Mutating an antibody against a DUF1330 protein

The target is a DUF1330 domain-containing protein from Sphingosinicellaceae, possibly one domain of it: MDSDGPHYLLVSAKVSDRAKMGAYAKALADSGLYARHGGFYRFIGQPCADMESWDGSSIVCAEFPSRSAAEAFWHSAEYQNDIKPLRDGAGTFHVALFPAAPTKATVKA

The starting antibody Fv, with VH and VL each numbered sequentially: VH: EVQLVESGGGLIQPGGSLRLSCAASGLTISENFLSWVRQAPGKGLEWVSVIYLTGRAYYADSVKGRFTISRDNSKNTLYLQMNSLRAEDTAVYYCARTTDKGFSWGQGTLVTVSS VL: DIQMTQSPSSLSASVGDRVTITCQASQDIRKFLNWYQQKPGKAPKLLIYDATKLETGVPSRFSGSGSGTDFTFTISSLQPEDIATYYCQQQYSRLVTFGQGTRLEIK

Co-folded model of the target and the binder:
């Protein structure tokens, strides 16, 4: 069940070094690594409105087709050794993986 | 406009060493993935090496332990140090910028390894 | 390593002909396949990326299709300037590999 259906890699980031963050973002895009694991952004960036005391973080929500795809992306040697270190010192990051919400069509399909 | 210009090719005896250079303009080598790809005369393309932004490098099995990719960011130049050269290393060596859309190539430099 | 096998190794065709070249991957590479054209004495030039997408400035007579393990490159109406060797290349792995090439000649 946990390996079935879409999963969302959610990143909360507060950026303190825009140049480092930019280099990380460019390298990640140029690598094609998200796409190679079936991932794509559902949304990314700053909120368009503060509805209740938003803490200033940027959010990345990346959808993957399965739990195993998301974990393969995150734990890949390419991401961990060659891409992720580019953001060392660029800010504060919190990252977790979430399953899609159940629906009747999603759960039975 | 982006240009990659390879140099340093030439004739060398087996067991010898040679360093290839790739001068970049229109891009900053420290912000790009850069690769070497070679083509033996009359043969197909063979990927040789890539250097990542962190400086970490990866190599084809055929050249591991003999070739070293490196860069000098102050000169905006990529290098390939080739040691213990063999006849089968004879090829045109291309420098290439790598993105999620494949390679953008230089014009190549010929290395001939012959007695 | 992911092996890429092109077919045919060479072919001759007349101006105006439809030309088809195939590329087979040794494992599922999804859509991560590129096609290059290499003219004699020149560096390879990217024509198609992600199996189907034309690079900027590439004539519309060039096209690509397929996914998974089987891919096809097509020239809809062969032109004299299309004499070249064509290569497929997988970009599914960071250890990229190329097909052996298809030499295209005009009859």
């Amino acid at each position: 069940m946990d390996s079935d259906g879409p999963h969302y890699l959610l990143v909360s980031a507060k950026v303190s070094d825009r140049a480092k963050m930019g280099a990380y973002a460019k390298a990640l895009a140029d690598s094609g690594l998200y796409a190679r694991h079936g991932g794509f952004y559902r949304f990314i960036g700053q909120p368009c409105a503060d509805m209740e005391s938003w803490d200033g973080s940027s959010i990345v929500c990346a959808e993957f087709p399965s739990r195993s795809a998301a974990e393969a992306f995150w734990h890949s040697a390419e991401y961990q050794n060659d891409i992720k270190p580019l953001r060392d010192g660029a800010g504060t990051f919190h990252v977790a993986l979430f399953p899609a919400a159940p629906t009747k069509a999603t759960v039975k399909a | 406009e982006v240009q990659l210009v390879e140099s340093g090719g030439g004739l060398i005896q087996p067991g010898g060493s040679l360093r290839l250079s790739c001068a970049a303009s229109g891009l900053t080598i420290s912000e790009n993935f850069l690769s070497w790809v070679r083509q033996a005369p009359g043969k197909g393309l063979e990927w040789v090496s890539v250097i990542y932004l962190t400086g970490r490098a990866y190599y084809a099995d055929s050249v591991k332990g003999r070739f070293t990719i490196s860069r000098d960011n102050s000169k905006n130049t990529l290098y390939l140090q080739m040691n213990s050269l063999r006849a089968e290393d004879t090829a045109v060596y291309y420098c290439a910028r790598t993105t999620d859309k494949g390679f953008s190539w230089g014009q190549g430099t010929l290395v001939t390894v012959s007695s | 390593d992911i092996q890429m096998t092109q077919s045919p190794s060479s072919l001759s065709a007349s101006v105006g002909d439809r030309v088809t070249i195939t590329c087979q991957a040794s494992q599922d590479i999804r859509k991560f396949l590129n096609w290059y054209q290499q003219k004699p004495g020149k560096a390879p030039k990217l024509l198609i990326y992600d199996a189907t997408k034309l690079e900027t400035g590439v004539p519309s007579r060039f096209s690509g299709s397929g996914s998974g393990t089987d891919f096809t490159f097509t020239i809809s109406s062969l032109q004299p300037e299309d004499i070249a060797t064509y290569y497929c290349q997988q970009q599914y792995s960071r250890l990229v590999t190329f097909g052996q090439g298809t030499r295209l000649e005009i009859k």

All structures and outcomes here are computed, with each effect resting on how a model rates the interface, and nothing is measured.

Problem: Would you expect VH Tyr58→His to help this binder engage the target?

Solution: No, it is predicted to hinder engagement. Tyr58, in CDR-H2, packs against target Asp82 and hydrogen-bonds to it. The mutant has no reliable modelled pose, but the shorter histidine may fall short of that carboxylate. The starting design remains the running best.

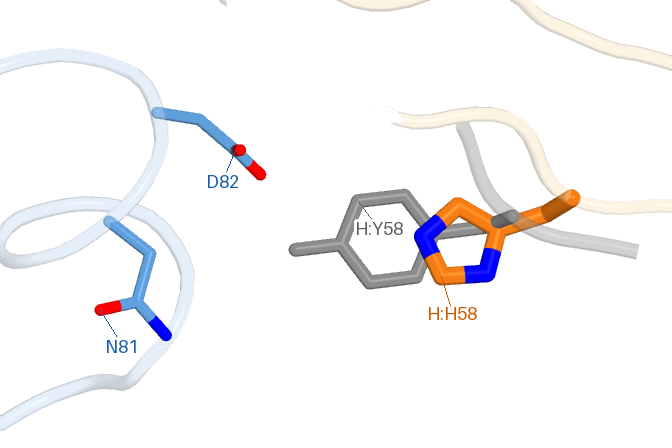
VH Tyr58→His near target Asn81 and Asp82, with the old side chain gray, the new one orange and target residues blue. Here and below, any dashes link polar atoms that lie close in one sampled model; the text follows the consensus of the predictions, so the two can differ.

Problem: Can you tell me whether VH Asn32→Ser + VL Tyr92→Phe improves or worsens binding?

Solution: The prediction is that it worsens it, so neither mutation stays. Asn32, in CDR-H1, hydrogen-bonds to target Lys26, while Tyr92, in CDR-L3, makes a backbone hydrogen bond to target Arg36. Serine may be too short to reach the lysine, but the pose is uncertain and the two effects cannot be separated.

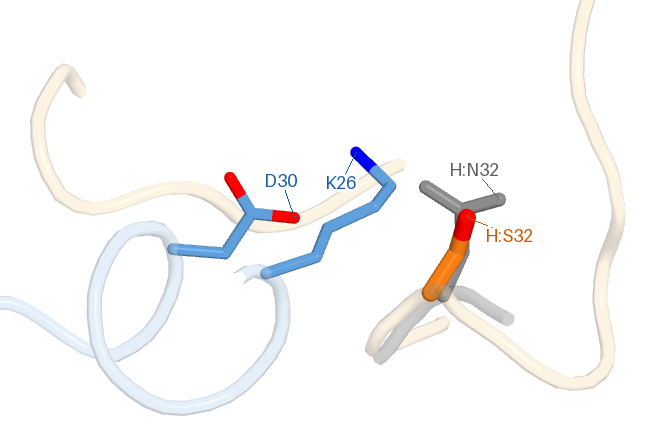
VH Asn32→Ser near target Lys26 and Asp30.

Problem: Will the target be bound less tightly after VH Leu53→Pro?

Solution: No, far more tightly, by prediction, and this mutant becomes the running best. Both side chains pack against target Leu86, so the contacts alone do not explain the gain. Proline restricts the backbone and may hold CDR-H2 in a favorable shape while keeping that hydrophobic contact.

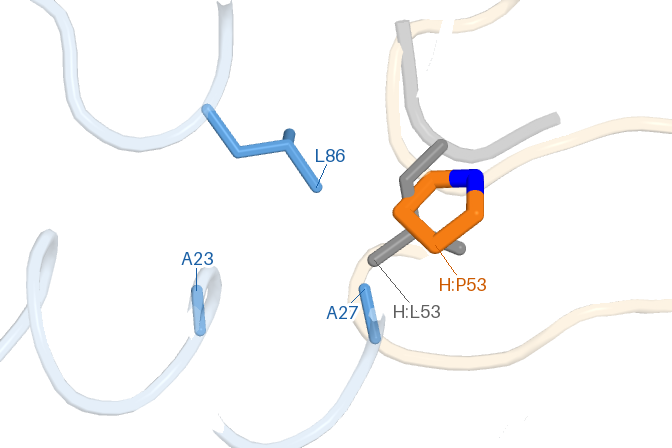
VH Leu53→Pro near target Ala23, Ala27 and Leu86.

Problem: Would you expect VL Tyr92→Gly to help engagement?

Solution: No, predicted engagement seems unaffected. In the running best, Tyr92 only grazes target Arg36, and glycine does the same. The ring apparently contributes little, but with nothing gained, tyrosine stays.

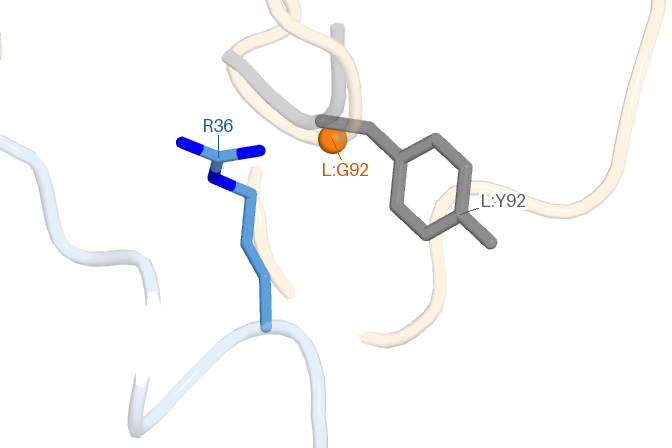
VL Tyr92→Gly near target Arg36.

Problem: Does VL Arg94→Tyr improve or worsen binding?

Solution: It worsens predicted binding greatly and is dropped. Arg94, in CDR-L3, packs against target Glu78 and forms a salt bridge with Asp82. Tyrosine merely brushes target Arg36 and Glu78, and it brings no positive charge to this acidic patch, which probably explains the loss.

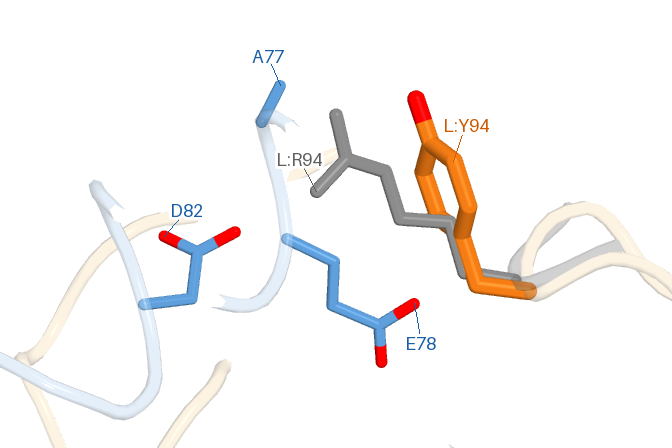
VL Arg94→Tyr near target Ala77, Glu78 and Asp82.

Problem: Will the target be bound less tightly after VL Arg94→Gly?

Solution: Yes, far less tightly in the prediction, so arginine stays. The model cannot place this mutant with confidence. Glycine has no side chain to lie against target Glu78 or pair with Asp82, suggesting that simply clearing space is no substitute for those contacts.

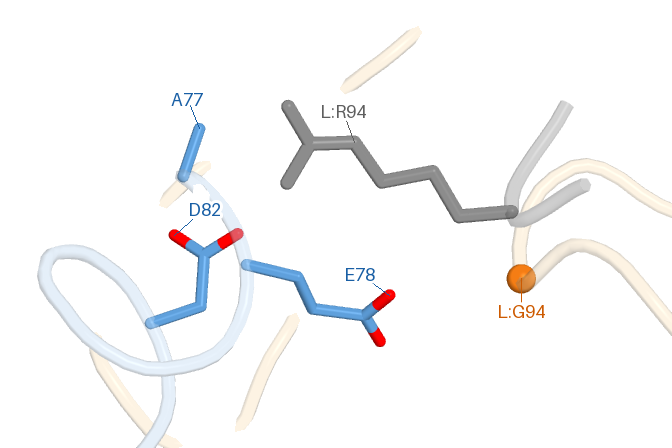
VL Arg94→Gly near target Ala77, Glu78 and Asp82.

Problem: Would you expect VH Pro53→Tyr to help the binder?

Solution: No, it should hinder modelled engagement, and proline is kept. Tyrosine retains the contact with target Leu86, adds packing on Lys26 and Ala27, and hydrogen-bonds to Lys26 and Asp30. VH Glu31 also gains a backbone hydrogen bond to Lys26, while VH Thr99 loses its packing on Asp30. The extra contacts may not repay the loss of proline's backbone constraint.

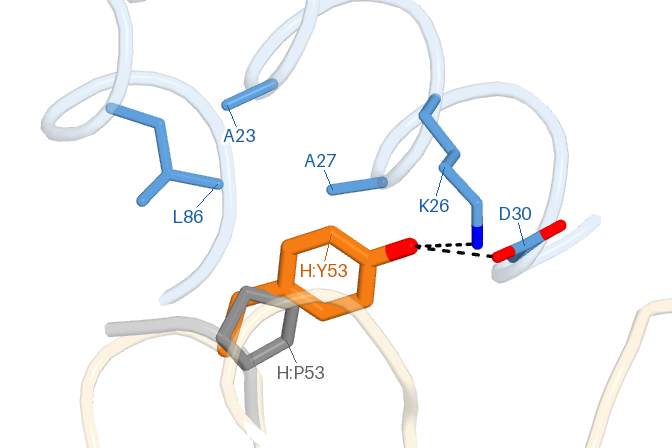
VH Pro53→Tyr near target Ala23, Lys26, Ala27, Asp30 and Leu86.

Problem: Can you tell me whether VL Phe32→Tyr improves or worsens binding?

Solution: It is computed to worsen it sharply and is discarded. Phe32, in CDR-L1, packs against Ala35 and Arg36 on a target helix. The added hydroxyl may be awkward to accommodate there, though the mutant gives no dependable pose to check.

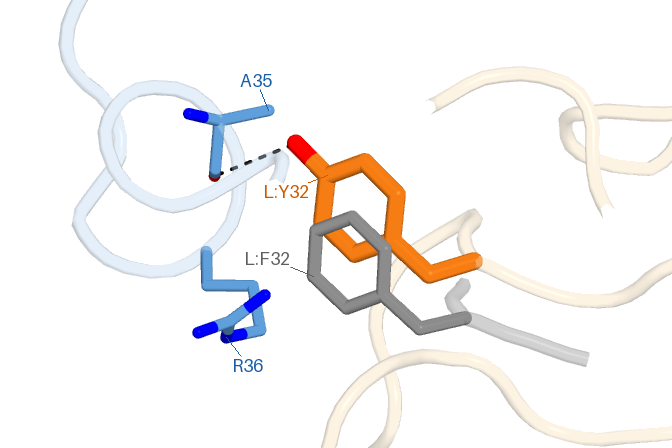
VL Phe32→Tyr near target Ala35 and Arg36.

Problem: Will the target be bound less tightly after VH Thr54→Ala + VL Phe32→Tyr?

Solution: Yes, less tightly, the model predicts, and neither is kept. Like threonine, Ala54 in CDR-H2 packs against target Asp82 and Leu86. Tyr32 keeps the packing on target Ala35 and Arg36 and hydrogen-bonds to their backbone. However, VL Arg94 loses its salt bridge, and VH Asp100 presses close to the like-charged target Asp30. The drop is milder than with Tyr32 alone, so alanine may soften it.

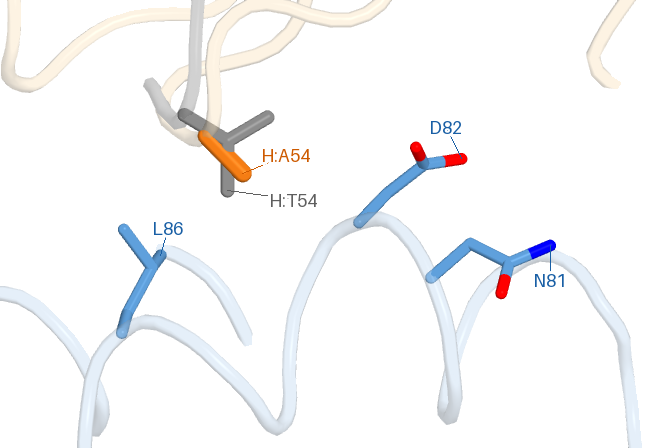
VH Thr54→Ala near target Asn81, Asp82 and Leu86.

Problem: Would you expect VL Arg94→Asp to help engagement?

Solution: No, it is expected to hinder it severely, and the running best stands. No trustworthy pose emerges. The mutation replaces the salt-bridge partner of target Asp82 with a negative charge, which both Asp82 and Glu78 would probably repel.

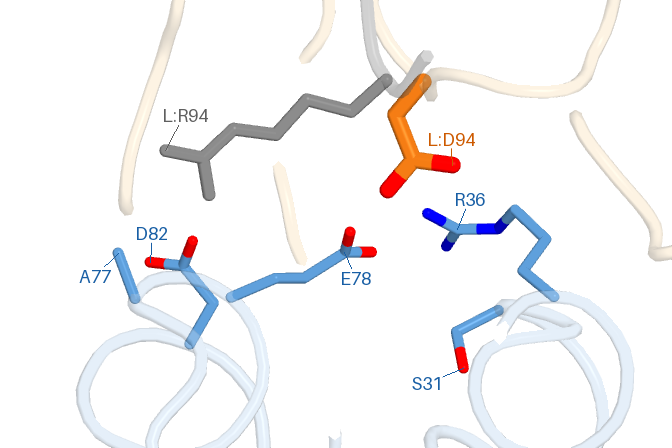
VL Arg94→Asp, laid onto the earlier design's pose, near target Ser31, Arg36, Ala77, Glu78 and Asp82.

Problem: Does VH Pro53→Trp improve or worsen binding?

Solution: It worsens predicted binding by a wide margin, so proline stays. The compact ring against target Leu86 gives way to a bulky indole, and the pose becomes uncertain. Crowding and a looser loop are both plausible causes.

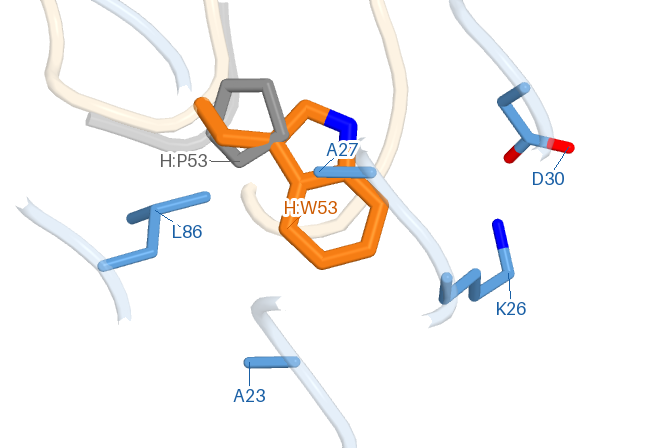
VH Pro53→Trp near target Ala23, Lys26, Ala27, Asp30 and Leu86.

Problem: Will the target be bound less tightly after VL Phe32→Trp?

Solution: Yes, the predicted grip is weaker, and the mutant is set aside. Tryptophan packs against target Ala35 and Arg36 as phenylalanine does, and VH Arg56 even gains packing and a hydrogen bond at target Asn81. These contacts do not explain the decline, though the larger ring may fit less comfortably.

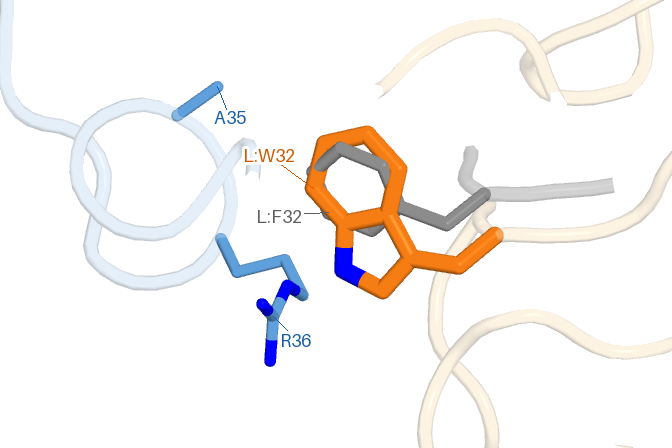
VL Phe32→Trp near target Ala35 and Arg36.

Problem: Would you expect VH Asp100→Phe + VL Arg94→His to help the binder?

Solution: No, the pair is predicted to hinder it and is dropped. Position 100, in CDR-H3, keeps its hydrogen bond to target Asp30, which runs backbone to backbone. His94 makes no steady contact, giving up arginine's hold on target Glu78 and Asp82. That loss is the likelier cause, although Phe100 is not tested alone.

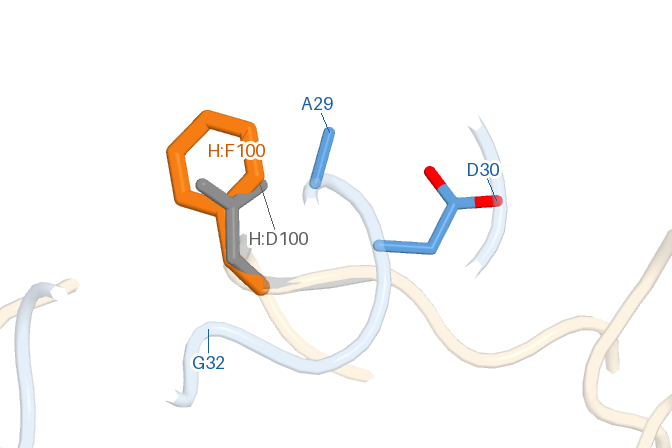
VH Asp100→Phe near target Ala29, Asp30 and Gly32.

Problem: Can you tell me whether VL Phe32→Leu improves or worsens binding?

Solution: It improves predicted binding, and Leu32 joins Pro53 in the running best. Leucine still packs against target Ala35 and Arg36, and the gain comes despite VH Asp100 moving near the like-charged target Asp30. The contacts offer no clear reason, but the series suggests that a smaller aliphatic group suits this spot better than an aromatic ring.

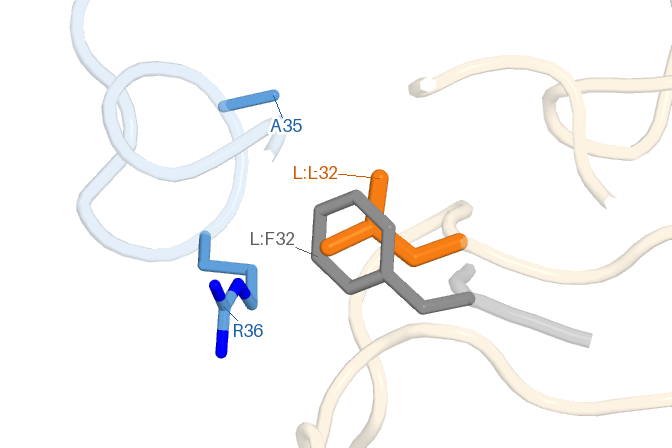
VL Phe32→Leu near target Ala35 and Arg36.

Problem: Will the target be bound less tightly after VH Thr54→Phe + VH Arg56→Lys?

Solution: Yes, less tightly in the model, so both are rejected. Phe54 packs on target Pro85 and Leu86 instead of Asp82 and Leu86, while VH Pro53 shifts from Leu86 to Ala27. Lys56 touches Asp82 but lacks arginine's salt bridge. Either the rearranged CDR-H2 packing or the lost charge pair could be responsible.

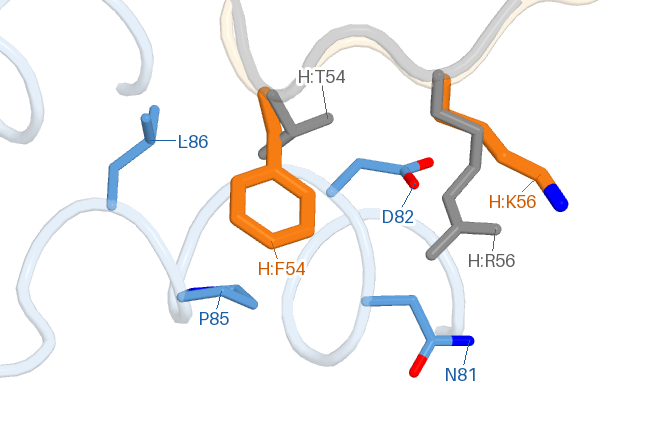
VH Thr54→Phe + VH Arg56→Lys near target Asn81, Asp82, Pro85 and Leu86.

Problem: Would you expect VH Asn32→Tyr + VH Phe33→Ile to help engagement?

Solution: Yes, it is predicted to help, and both CDR-H1 mutations enter the running best. Tyr32 keeps the hydrogen bond to target Lys26 and adds packing against it. Ile33 covers target Ala27, Asp30 and Ser31 as phenylalanine does. VH Arg97 trades an unfavorable approach to Lys26 for a salt bridge with Asp30, and VL Arg30 gains a hydrogen bond to the backbone of target Ala35. Better charge pairing may contribute, but neither mutation can be credited alone.

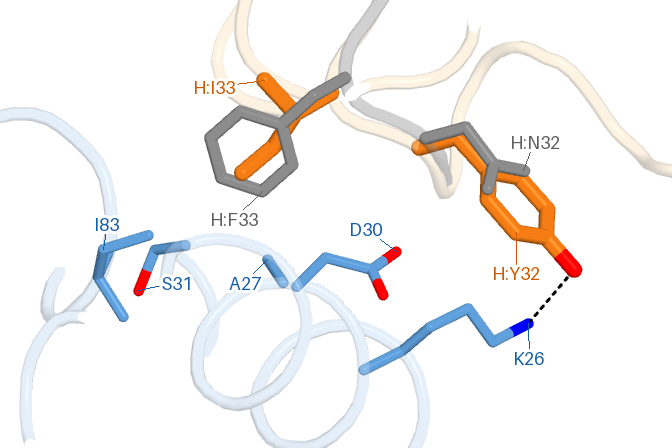
VH Asn32→Tyr + VH Phe33→Ile near target Lys26, Ala27, Asp30, Ser31 and Ile83.

Problem: Does VH Pro53→Val + VH Arg56→Tyr improve or worsen binding?

Solution: It worsens predicted binding heavily, and neither is carried forward. In the running best, Pro53 rests on target Leu86, while Arg56 packs against Asn81 and Asp82 and forms a salt bridge with the latter. The mutant's pose is unresolved, and losing either the rigid ring or the positive charge could be the cause.

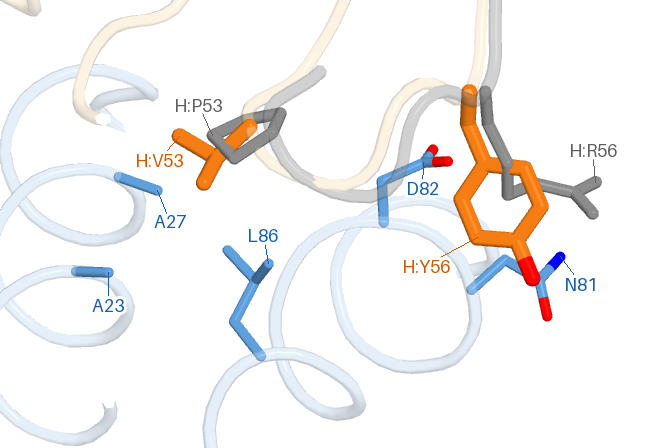
VH Pro53→Val + VH Arg56→Tyr, laid onto the earlier design's pose, near target Ala23, Ala27, Asn81, Asp82 and Leu86.

The overall best carries VH Asn32→Tyr + VH Phe33→Ile + VH Leu53→Pro + VL Phe32→Leu, and has a confidently modelled interface and far better predicted binding than the start: VH: EVQLVESGGGLIQPGGSLRLSCAASGLTISEYILSWVRQAPGKGLEWVSVIYPTGRAYYADSVKGRFTISRDNSKNTLYLQMNSLRAEDTAVYYCARTTDKGFSWGQGTLVTVSS VL: DIQMTQSPSSLSASVGDRVTITCQASQDIRKLLNWYQQKPGKAPKLLIYDATKLETGVPSRFSGSGSGTDFTFTISSLQPEDIATYYCQQQYSRLVTFGQGTRLEIK

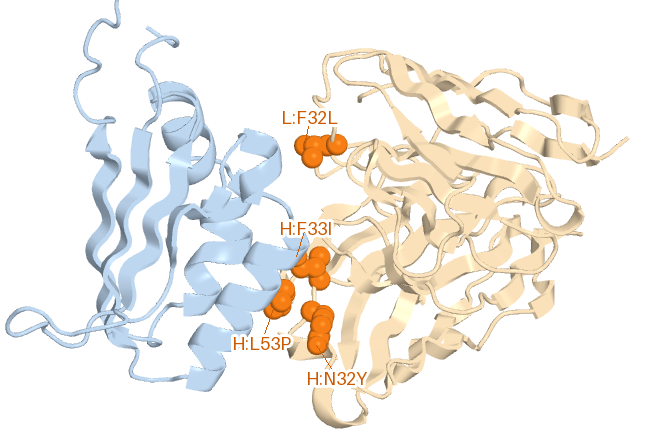
The final complex, with the target pale blue, the binder pale orange and the side chains that differ from the start as orange spheres.

The predictions favor a binder that meets target Glu78 and Asp82 with positive charges and hydrogen-bond donors: arginines at VL 94 and VH 56, and tyrosines at VH 52 and 58. Beside target Leu86, they favor a compact, rigid proline at VH 53, and against Ala35 and Arg36, a modest aliphatic leucine at VL 32. Along the target helix bearing Lys26 and Asp30, they favor VH Tyr32 and Ile33 together, with VH Glu31 pairing with Lys26 and VH Arg97 with Asp30.

The changes to avoid, by the same predictions, are removing or reversing the charge at VL 94, shortening VH Tyr58, and placing large rings at VH 53 or VL 32. Such rings can add contacts and still leave the design with weaker predicted binding.